What Makes a Binder Suit a Carrier Protein's Mixed Greasy and Charged Face?

What chemical problem does this site pose? The target is a phosphopantetheine-binding protein from Halorhodospira, a member of a family that carries cargo on a phosphopantetheine arm attached to a conserved serine. The site sets two surfaces side by side. One is largely nonpolar, with Phe46, Leu47, Ala64, Tyr67 and Ala70. The other is a charged loop, where acidic Asp30 and Glu32 lie close to basic Arg33. A binder has to satisfy both.

What is the evidence? Every structure and every outcome below is computed, and nothing here has been measured.

Target sequence: MTEETEARIERALREALTEIVPEADVGRLDAERTLHAQLGLDSVDFLRFQAALERTAGVSIPGAHGYRLATLDGCRRYLREKLLAG

What is the starting point? It is a 92-residue minibinder, the first incumbent. Each mutant is compared with the incumbent of the moment and replaces it only if predicted to bind better.

Starting binder sequence: SITVSLKNLKQEPEDNPKLKRYEGDVTAVKDGKTYEFIANILQEGDINVIFLYDKKTGKSYQGQFKHKGKTLSFKDLEKIRSRVAELLIEQQ

The predicted pose of the binder on its target:
Amino acid sequence: MTEETEARIERALREALTEIVPEADVGRLDAERTLHAQLGLDSVDFLRFQAALERTAGVSIPGAHGYRLATLDGCRRYLREKLLAG
Amino acid sequence: SITVSLKNLKQEPEDNPKLKRYEGDVTAVKDGKTYEFIANILQEGDINVIFLYDKKTGKSYQGQFKHKGKTLSFKDLEKIRSRVAELLIEQQ
């Protein structure tokens, strides 16, 4: 685990989320609550977030894994897994 | 109208103490055509977040579904997700 990997994950999350919700402040979100509840996202918004995250993090995310991205904690764990499995 | 069933509902392990997670088989029928999904359901208090996907392909059906002449609009999928949430509560 490197500080560079963690910084990449945080940057990717911030960029992806602000693409969908420009005023979102990742640092003020509860990492254990769903993005749906905190930001009022519907299912289309979340699909757009997932697609944005694929681009900003440079990974492929199967649709079946979408539930794992529902919280910031989930996203971080998922991306660590994807980026470190190499 | 759209008829929806939720079967084989199982609570799945979830490390996040604010969430409960369920998985189940969803069948929807619209205009005589049958659509089959796997639902992954995250329950956060009174809110249910429903993820519908094809288990074999891993494709998500959040925005719309088009396959071999079968089409469900976003509005149709929202109705299905709402009905799944109701069925979840009834089976608890």
């Amino acid at each position: 685990m490197t500080e560079e990997t963690e910084a990449r994950i945080e940057r990717a999350l911030r960029e992806a989320l602000t693409e969908i919700v420009p005023e979102a402040d990742v640092g003020r979100l509860d990492a254990e609550r769903t993005l749906h509840a905190q930001l009022g996202l519907d299912s289309v918004d979340f699909l757009r977030f997932q697609a944005a995250l694929e681009r900003t993090a440079g990974v492929s995310i199967p649709g079946a894994h979408g539930y794992r991205l529902a919280t910031l904690d989930g996203c971080r764990r998922y991306l660590r897994e994807k980026l470190l499995a190499g | 109208s759209i008829t929806v069933s939720l079967k084989n509902l199982k609570q799945e392990p979830e490390d996040n103490p604010k969430l409960k997670r369920y998985e189940g088989d969803v069948t929807a029928v619209k205009d005589g055509k049958t659509y089959e999904f796997i639902a992954n359901i995250l329950q956060e208090g009174d809110i249910n977040v429903i993820f519908l996907y094809d288990k074999k392909t891993g494709k998500s059906y959040q925005g719309q579904f088009k396959h071999k002449g079968k089409t469900l609009s976003f509005k149709d999928l929202e109705k299905i997700r709402s009905r799944v949430a109701e069925l979840l509560i009834e089976q608890q």

Assuming the asparagine 40 to leucine plus phenylalanine 51 to isoleucine mutant were built, would it beat the incumbent at binding the target? Both residues sit on neighboring strands of the binder. Asn40 rests against the target's Tyr67, while Phe51 covers the target's Phe46, Gly66, Tyr67 and Ala70.

Prediction: Probably not; it would fall far short. Leu40 still meets Tyr67, but Ile51 loses Phe46 and Ala70 and touches Ala64, Gly66 and Tyr67 instead. A likely reason is that isoleucine lacks the broad, flat ring of phenylalanine, though the pair can't be separated here. The incumbent stays.

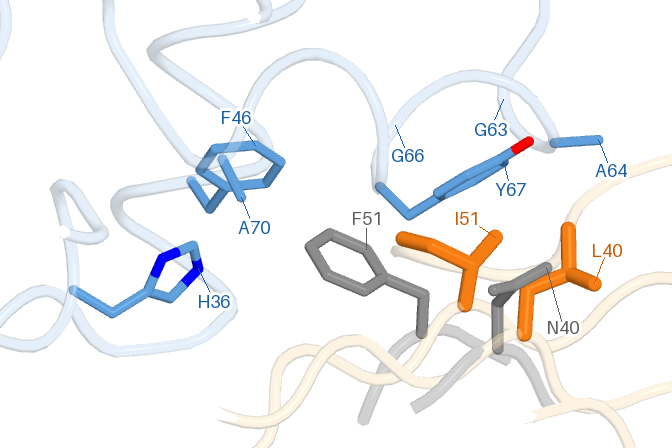
Asparagine 40 to leucine and phenylalanine 51 to isoleucine, with old side chains gray, new ones orange and target residues, including Phe46, Tyr67 and Ala70, blue. Each close-up shows one of several predicted models, with close polar atoms joined by dashes; the text follows the consensus of the predictions, so the two can differ.

Should I expect glycine 63 to tryptophan to boost binding? The binder's Gly63 is in a loop and makes only slight contact with the target's Val44.

Prediction: No, expect a decline. Trp63 settles against nothing on the target. Perhaps so large a nonpolar side chain is a burden where it finds no partner. The incumbent stays.

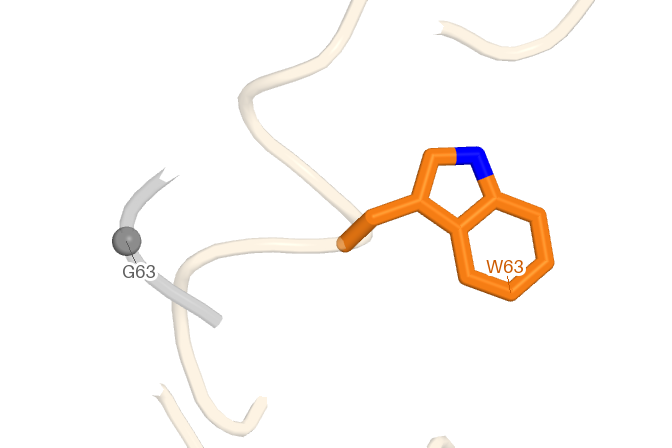
Glycine 63 to tryptophan, with the old binder laid onto the new pose and no target residue close enough to be drawn.

My supervisor asked me to check this, so I would be grateful for your help: is the version with phenylalanine 51 to tyrosine and glycine 63 to tyrosine a better binder than the incumbent? Phe51 covers the target's Phe46, Gly66, Tyr67 and Ala70, and the binder's Gly63 just grazes Val44.

Prediction: No, it's a much poorer binder. Tyr51 keeps Phe46, Gly66 and Tyr67 but loses Ala70, while Tyr63 gains contact with the target's Leu47. Tyrosine's added hydroxyl may suit the greasy surroundings of position 51 badly, but this mutant alone can't say which substitution does the harm. The incumbent stays.

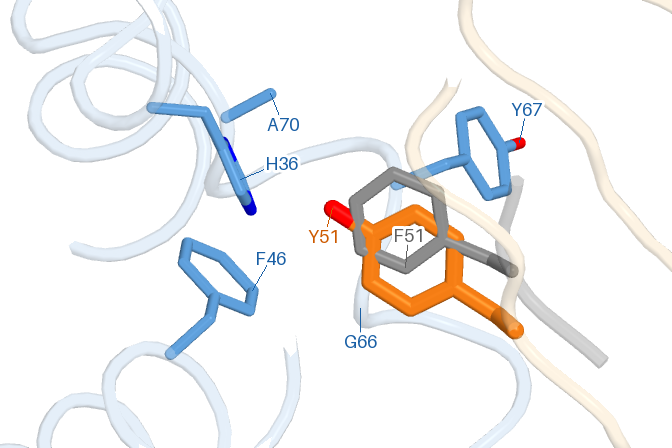
Phenylalanine 51 to tyrosine, drawn with the target's His36, Phe46, Gly66, Tyr67 and Ala70.

Arginine 21 to glutamate plus glutamate 44 to histidine: keep or toss, binding-wise? Arg21, on a strand, lies against the target's Tyr67. Glu44, on the next strand, forms a salt bridge with the target's Arg33 and hydrogen bonds to both the side chain and the backbone of Thr34.

Prediction: Toss; binding worsens sharply. The modelled placement is too uncertain for new contacts to be read at either position. Histidine lacks glutamate's full negative charge, which probably weakens the match to Arg33, but the blame can't be divided between the two substitutions. The incumbent stays.

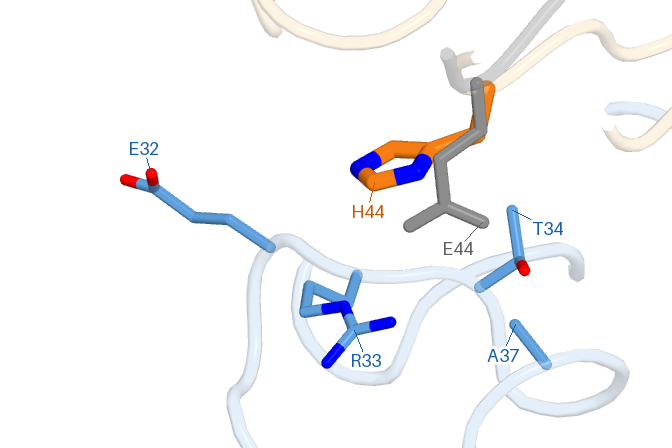
Glutamate 44 to histidine, drawn with the target's Glu32, Arg33, Thr34 and Ala37.

Assuming the lysine 18 to proline mutant were built, would it beat the incumbent at binding the target? Lys18 is a loop residue that forms salt bridges with the target's Asp30 and Glu32.

Prediction: Probably not; it would fall short. Pro18 only brushes Glu32. Nearby, the binder's Asn16 gives up its hydrogen bond to Glu32's backbone and forms others with Thr71 and Arg77, and Asp15 gains a salt bridge with Arg77. These apparently don't make up for the lost positive charge facing two acids. The incumbent stays.

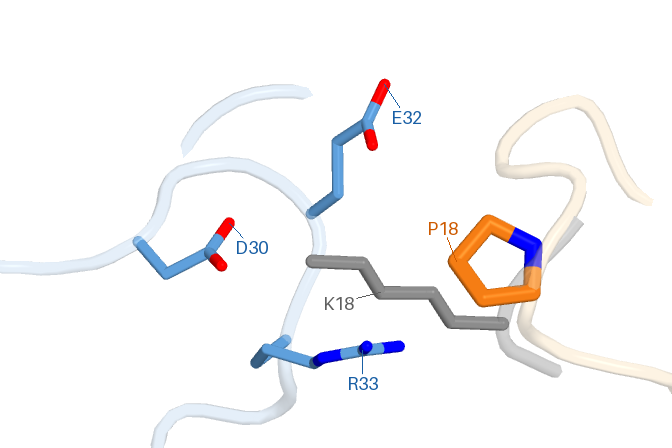
Lysine 18 to proline, drawn with the target's Asp30, Glu32 and Arg33.

Should I expect valine 49 to threonine plus phenylalanine 51 to glutamate to boost binding? Both residues are on the same strand. Val49 touches the target's His36, and Phe51 covers Phe46, Gly66, Tyr67 and Ala70.

Prediction: No, expect a steep decline. Thr49 still meets His36, but Glu51 keeps only Gly66. A charged side chain is likely a poor stand-in for a ring beside Phe46 and Tyr67, although threonine's share stays unknown. The incumbent stays.

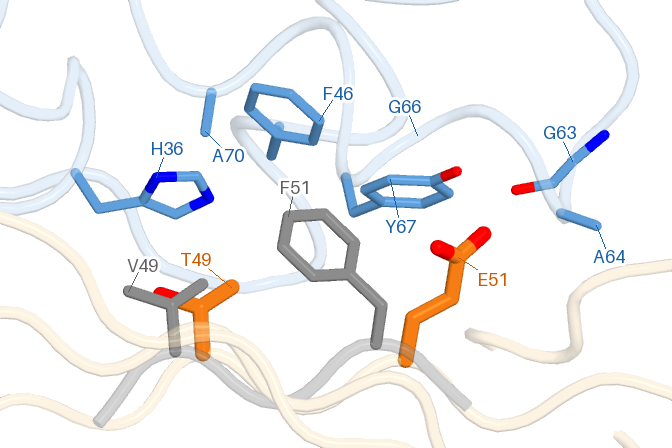
Phenylalanine 51 to glutamate and valine 49 to threonine, drawn with target residues including His36, Phe46 and Tyr67.

My supervisor asked me to check this one too: is the version with aspartate 15 to glutamate and glycine 58 to leucine a better binder than the incumbent? Both are loop residues. Asp15 has no lasting contact with the target, and Gly58 shares a backbone-to-backbone hydrogen bond with the target's Ala64.

Prediction: No, they're about on par. Glu15 gains a salt bridge with the target's Arg77, yet no benefit shows, and the contacts don't explain why. Leu58 keeps the bond to Ala64, as might be expected of a link that uses no side chain. The incumbent stays.

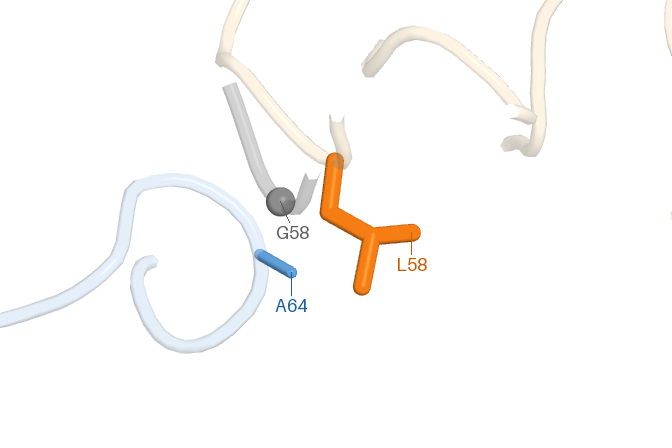
Glycine 58 to leucine, drawn with the target's Ala64.

Tyrosine 53 to histidine: keep or toss, binding-wise? Tyr53 is on a strand and rests against the target's Ala64.

Prediction: Keep; binding improves. His53 touches the same Ala64, and the binder's Ser60 trades its packing against the target's Gly63 for a hydrogen bond to that residue's backbone. Histidine's smaller ring may simply fit better here, but the contacts change too little to settle the reason. This mutant becomes the incumbent.

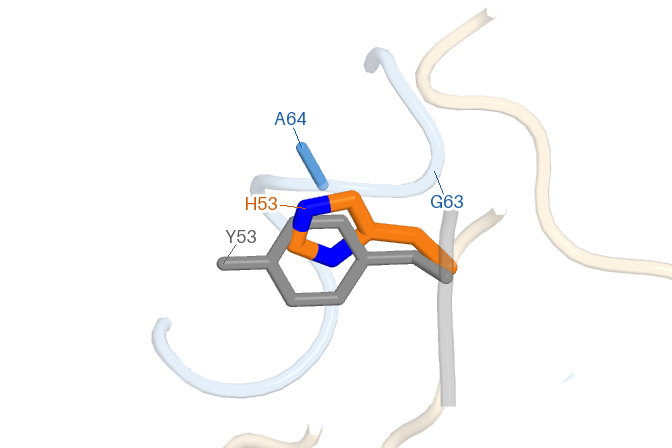
Tyrosine 53 to histidine, drawn with the target's Gly63 and Ala64.

Assuming the phenylalanine 51 to tyrosine mutant of this new incumbent were built, would it beat the incumbent at binding the target? Phe51 now touches the target's His36 as well as Phe46, Gly66, Tyr67 and Ala70.

Prediction: Probably not; it would fall far short. The modelled pose is too unsure for Tyr51's contacts to be read. Here the substitution stands alone, and it adds only a hydroxyl, so a polar group in a mostly nonpolar pocket is the likely cost. The incumbent stays.

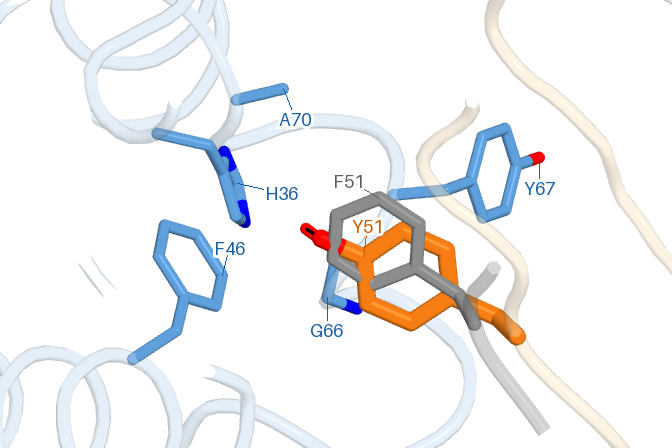
Phenylalanine 51 to tyrosine, drawn with the target's His36, Phe46, Gly66, Tyr67 and Ala70.

Should I expect asparagine 40 to aspartate plus arginine 81 to methionine to boost binding? Asn40, on a strand, meets the target's Tyr67. Arg81, on the binder's helix, lies against the target's Ser43.

Prediction: No, expect a steep decline. Asp40 still touches Tyr67, but Met81 loses Ser43. Elsewhere, the backbone bond between the binder's Gly58 and the target's Ala64 disappears. Together the substitutions add a negative charge and remove a positive one, which may matter, but neither can be blamed alone. The incumbent stays.

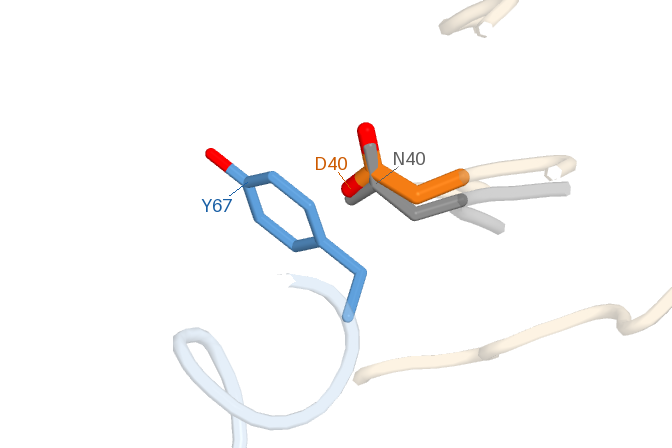
Asparagine 40 to aspartate, drawn with the target's Tyr67.

My supervisor has another for me to check: is the glutamate 44 to proline version a better binder than the incumbent? Glu44 holds the target's Arg33 through a salt bridge and Thr34 through hydrogen bonds to its side chain and backbone.

Prediction: No, it's a much poorer binder. The model gives no dependable position from which to read Pro44's contacts. Proline's side chain has neither a charge nor a hydrogen-bonding group, so it can't replace what glutamate does, and this time no second substitution clouds the comparison. The incumbent stays.

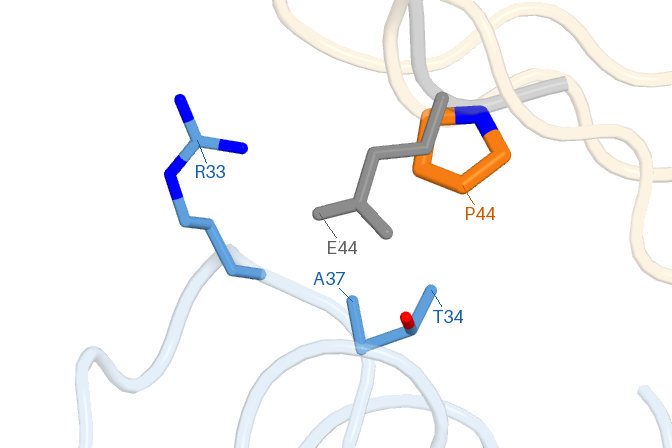
Glutamate 44 to proline, drawn with the target's Arg33, Thr34 and Ala37.

Asparagine 40 to methionine plus glutamine 62 to tryptophan: keep or toss, binding-wise? Asn40 touches the target's Tyr67. Gln62, in a loop, packs against the target's Leu47 and hydrogen bonds to its backbone.

Prediction: Toss; binding worsens. Met40 still meets Tyr67, and Trp62 reaches both Leu47 and Ala51, but the hydrogen bond to Leu47 is gone. Extra nonpolar contact perhaps doesn't repay that loss, though methionine could share the blame. The incumbent stays.

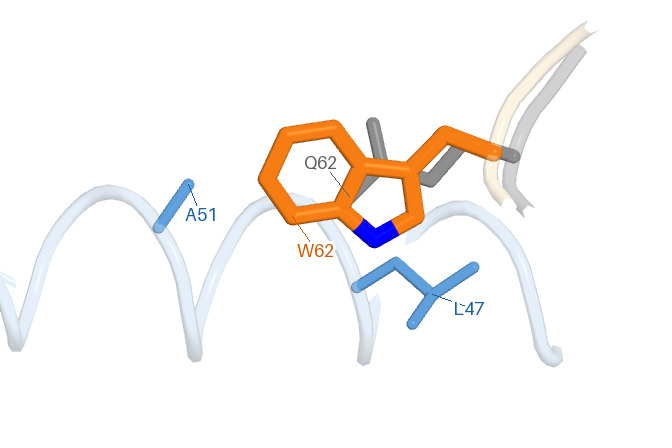
Glutamine 62 to tryptophan, drawn with the target's Leu47 and Ala51.

Assuming the valine 49 to isoleucine plus phenylalanine 74 to glutamine mutant were built, would it beat the incumbent at binding the target? Val49, on a strand, touches the target's His36. Phe74, on the helix, touches the target's Val44.

Prediction: Most likely, yes. Ile49 keeps His36 and adds Thr34, while Gln74 still meets Val44. Isoleucine's slightly larger nonpolar side chain plausibly helps, but the two substitutions arrive together and share the credit. Some contacts elsewhere are lost, including the one between Phe51 and the target's Ala70. This mutant becomes the incumbent.

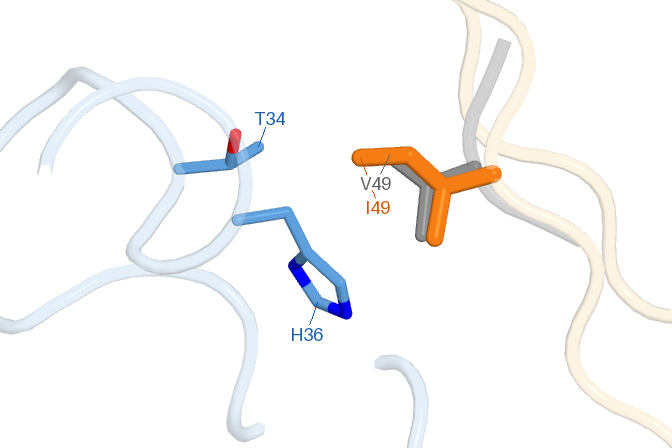
Valine 49 to isoleucine, drawn with the target's Thr34 and His36.

Should I expect glutamate 78 to valine to boost binding? Glu78 is on the helix and comes only lightly near the target's Ser43 and Val44.

Prediction: No, expect no real change. Val78 makes no lasting contact. With so little touching beforehand, there is probably little to lose. The incumbent stays.

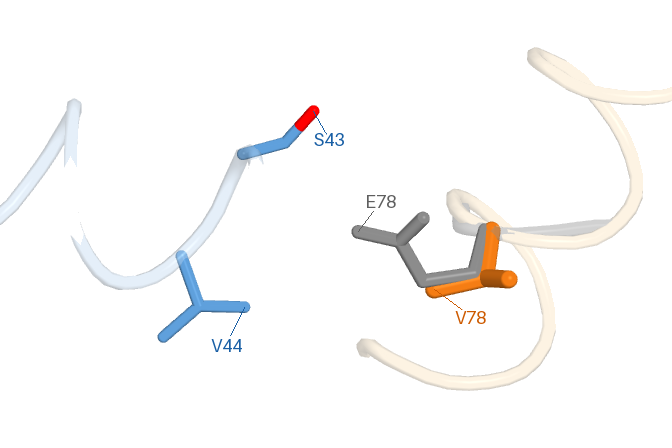
Glutamate 78 to valine, drawn with the target's Ser43 and Val44.

Again for my supervisor: is the version with lysine 18 to glutamine and glutamine 74 to isoleucine a better binder than the incumbent? Lys18 forms salt bridges with the target's Asp30 and Glu32, and Gln74 packs against the target's Val44.

Prediction: No, it's a much poorer binder. Gln18 turns to Arg33 with a hydrogen bond, and Ile74 only skims Val44. Neutral glutamine can't form lysine's salt bridges, which likely hurts, but isoleucine 74 may contribute too. The incumbent stays.

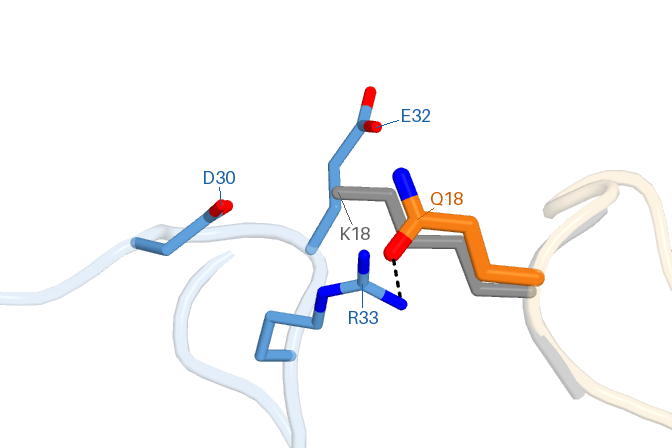
Lysine 18 to glutamine, drawn with the target's Asp30, Glu32 and Arg33.

Tyrosine 35 to phenylalanine: keep or toss, binding-wise? Tyr35 is on a strand and has no lasting contact with the target.

Prediction: Either. Binding is much the same. Phe35 makes no lasting contact either, so losing the hydroxyl probably goes unnoticed at the interface. The incumbent stays.

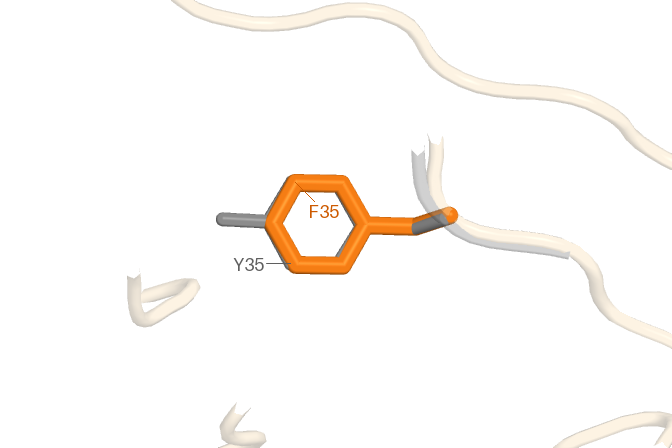
Tyrosine 35 to phenylalanine, with no target residue close enough to be drawn.

Assuming the leucine 42 to asparagine plus glutamate 44 to lysine mutant were built, would it beat the incumbent at binding the target? Both residues share a strand. Leu42 lightly touches the target's Tyr67 and Ala70, while Glu44 keeps its salt bridge with Arg33 and its hydrogen bonds to Thr34.

Prediction: Probably not; it would fall far short. Neither new residue has a position certain enough to interpret. Lysine would bring positive charge toward positive Arg33, a likely source of repulsion, though asparagine 42 may add to the harm. The incumbent stays.

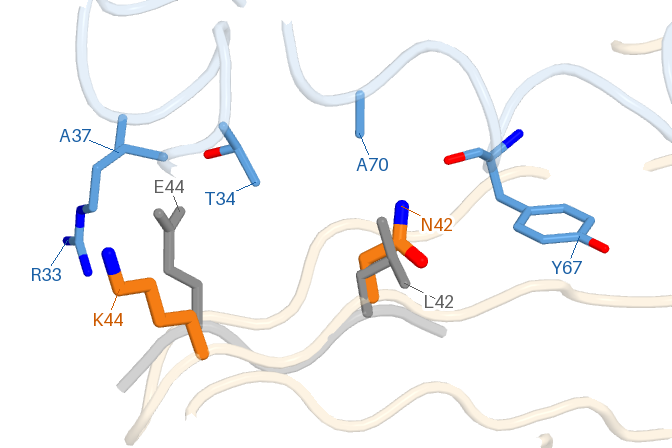
Glutamate 44 to lysine and leucine 42 to asparagine, laid onto the earlier design's pose, with the target's Arg33, Thr34, Ala37, Tyr67 and Ala70.

Should I expect isoleucine 47 to leucine to boost binding? Ile47 is on a strand and has no lasting contact with the target.

Prediction: No, expect no real change. Leu47 of the binder now touches the target's Ala37, but the two side chains are alike in size and polarity, and one small contact apparently counts for little. The incumbent stays.

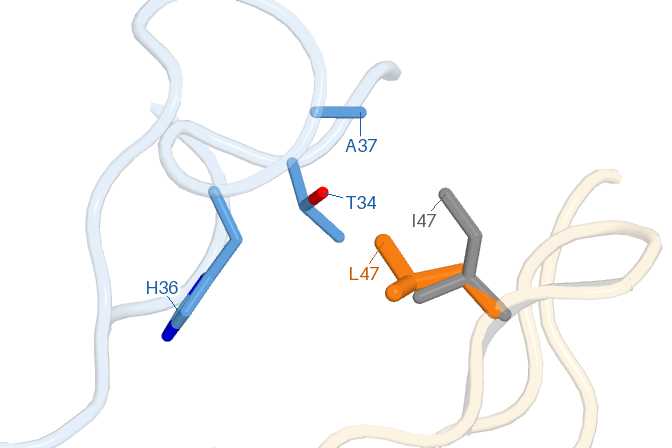
Isoleucine 47 to leucine, drawn with the target's Thr34, His36 and Ala37.

Which design is the overall best? It is the incumbent carrying histidine 53, isoleucine 49 and glutamine 74, and it is predicted to bind far better than the starting binder.

Final binder sequence: SITVSLKNLKQEPEDNPKLKRYEGDVTAVKDGKTYEFIANILQEGDINIIFLHDKKTGKSYQGQFKHKGKTLSQKDLEKIRSRVAELLIEQQ

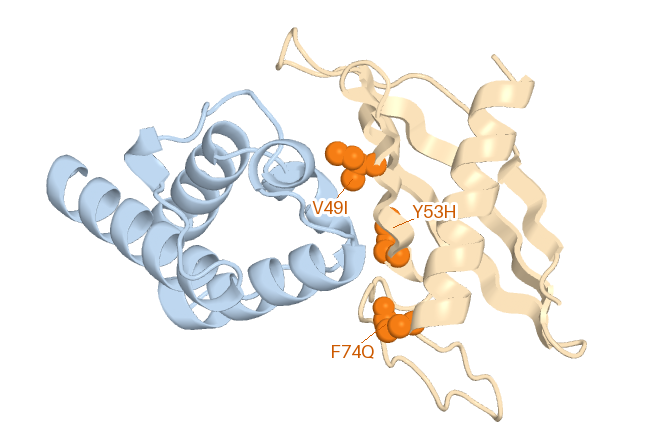
The whole final complex, target pale blue and binder pale orange, with the side chains that differ from the start as orange spheres.

What, then, does this target want from a binder? The predictions favor a nonpolar aromatic ring at position 51, against the target's Phe46, Gly66 and Tyr67. Tyrosine alone is predicted to be costly there, and isoleucine and glutamate fare badly in paired mutants. They also favor an acid at position 44, facing Arg33 and Thr34: proline alone fails, and histidine and lysine fail in company. At position 18 they favor a positive charge for Asp30 and Glu32, since proline alone weakens predicted binding and glutamine does so alongside another change.

What about the supporting positions? Histidine is favored over tyrosine at 53. Isoleucine at 49 and glutamine at 74 are favored as a pair, with their separate shares unknown. Position 58 seems to work through its backbone and tolerates leucine in a paired mutant. Asparagine 40, glutamine 62 and arginine 81 look best left alone, but their replacements were only tried in pairs, so that advice is tentative.

What is best avoided? The predictions speak against polar or charged groups at position 51, loss of the charges at 44 and 18, and a bulky tryptophan at position 63. Positions 35, 47 and 78 tolerate the single changes tried, so they seem to offer freedom more than gain.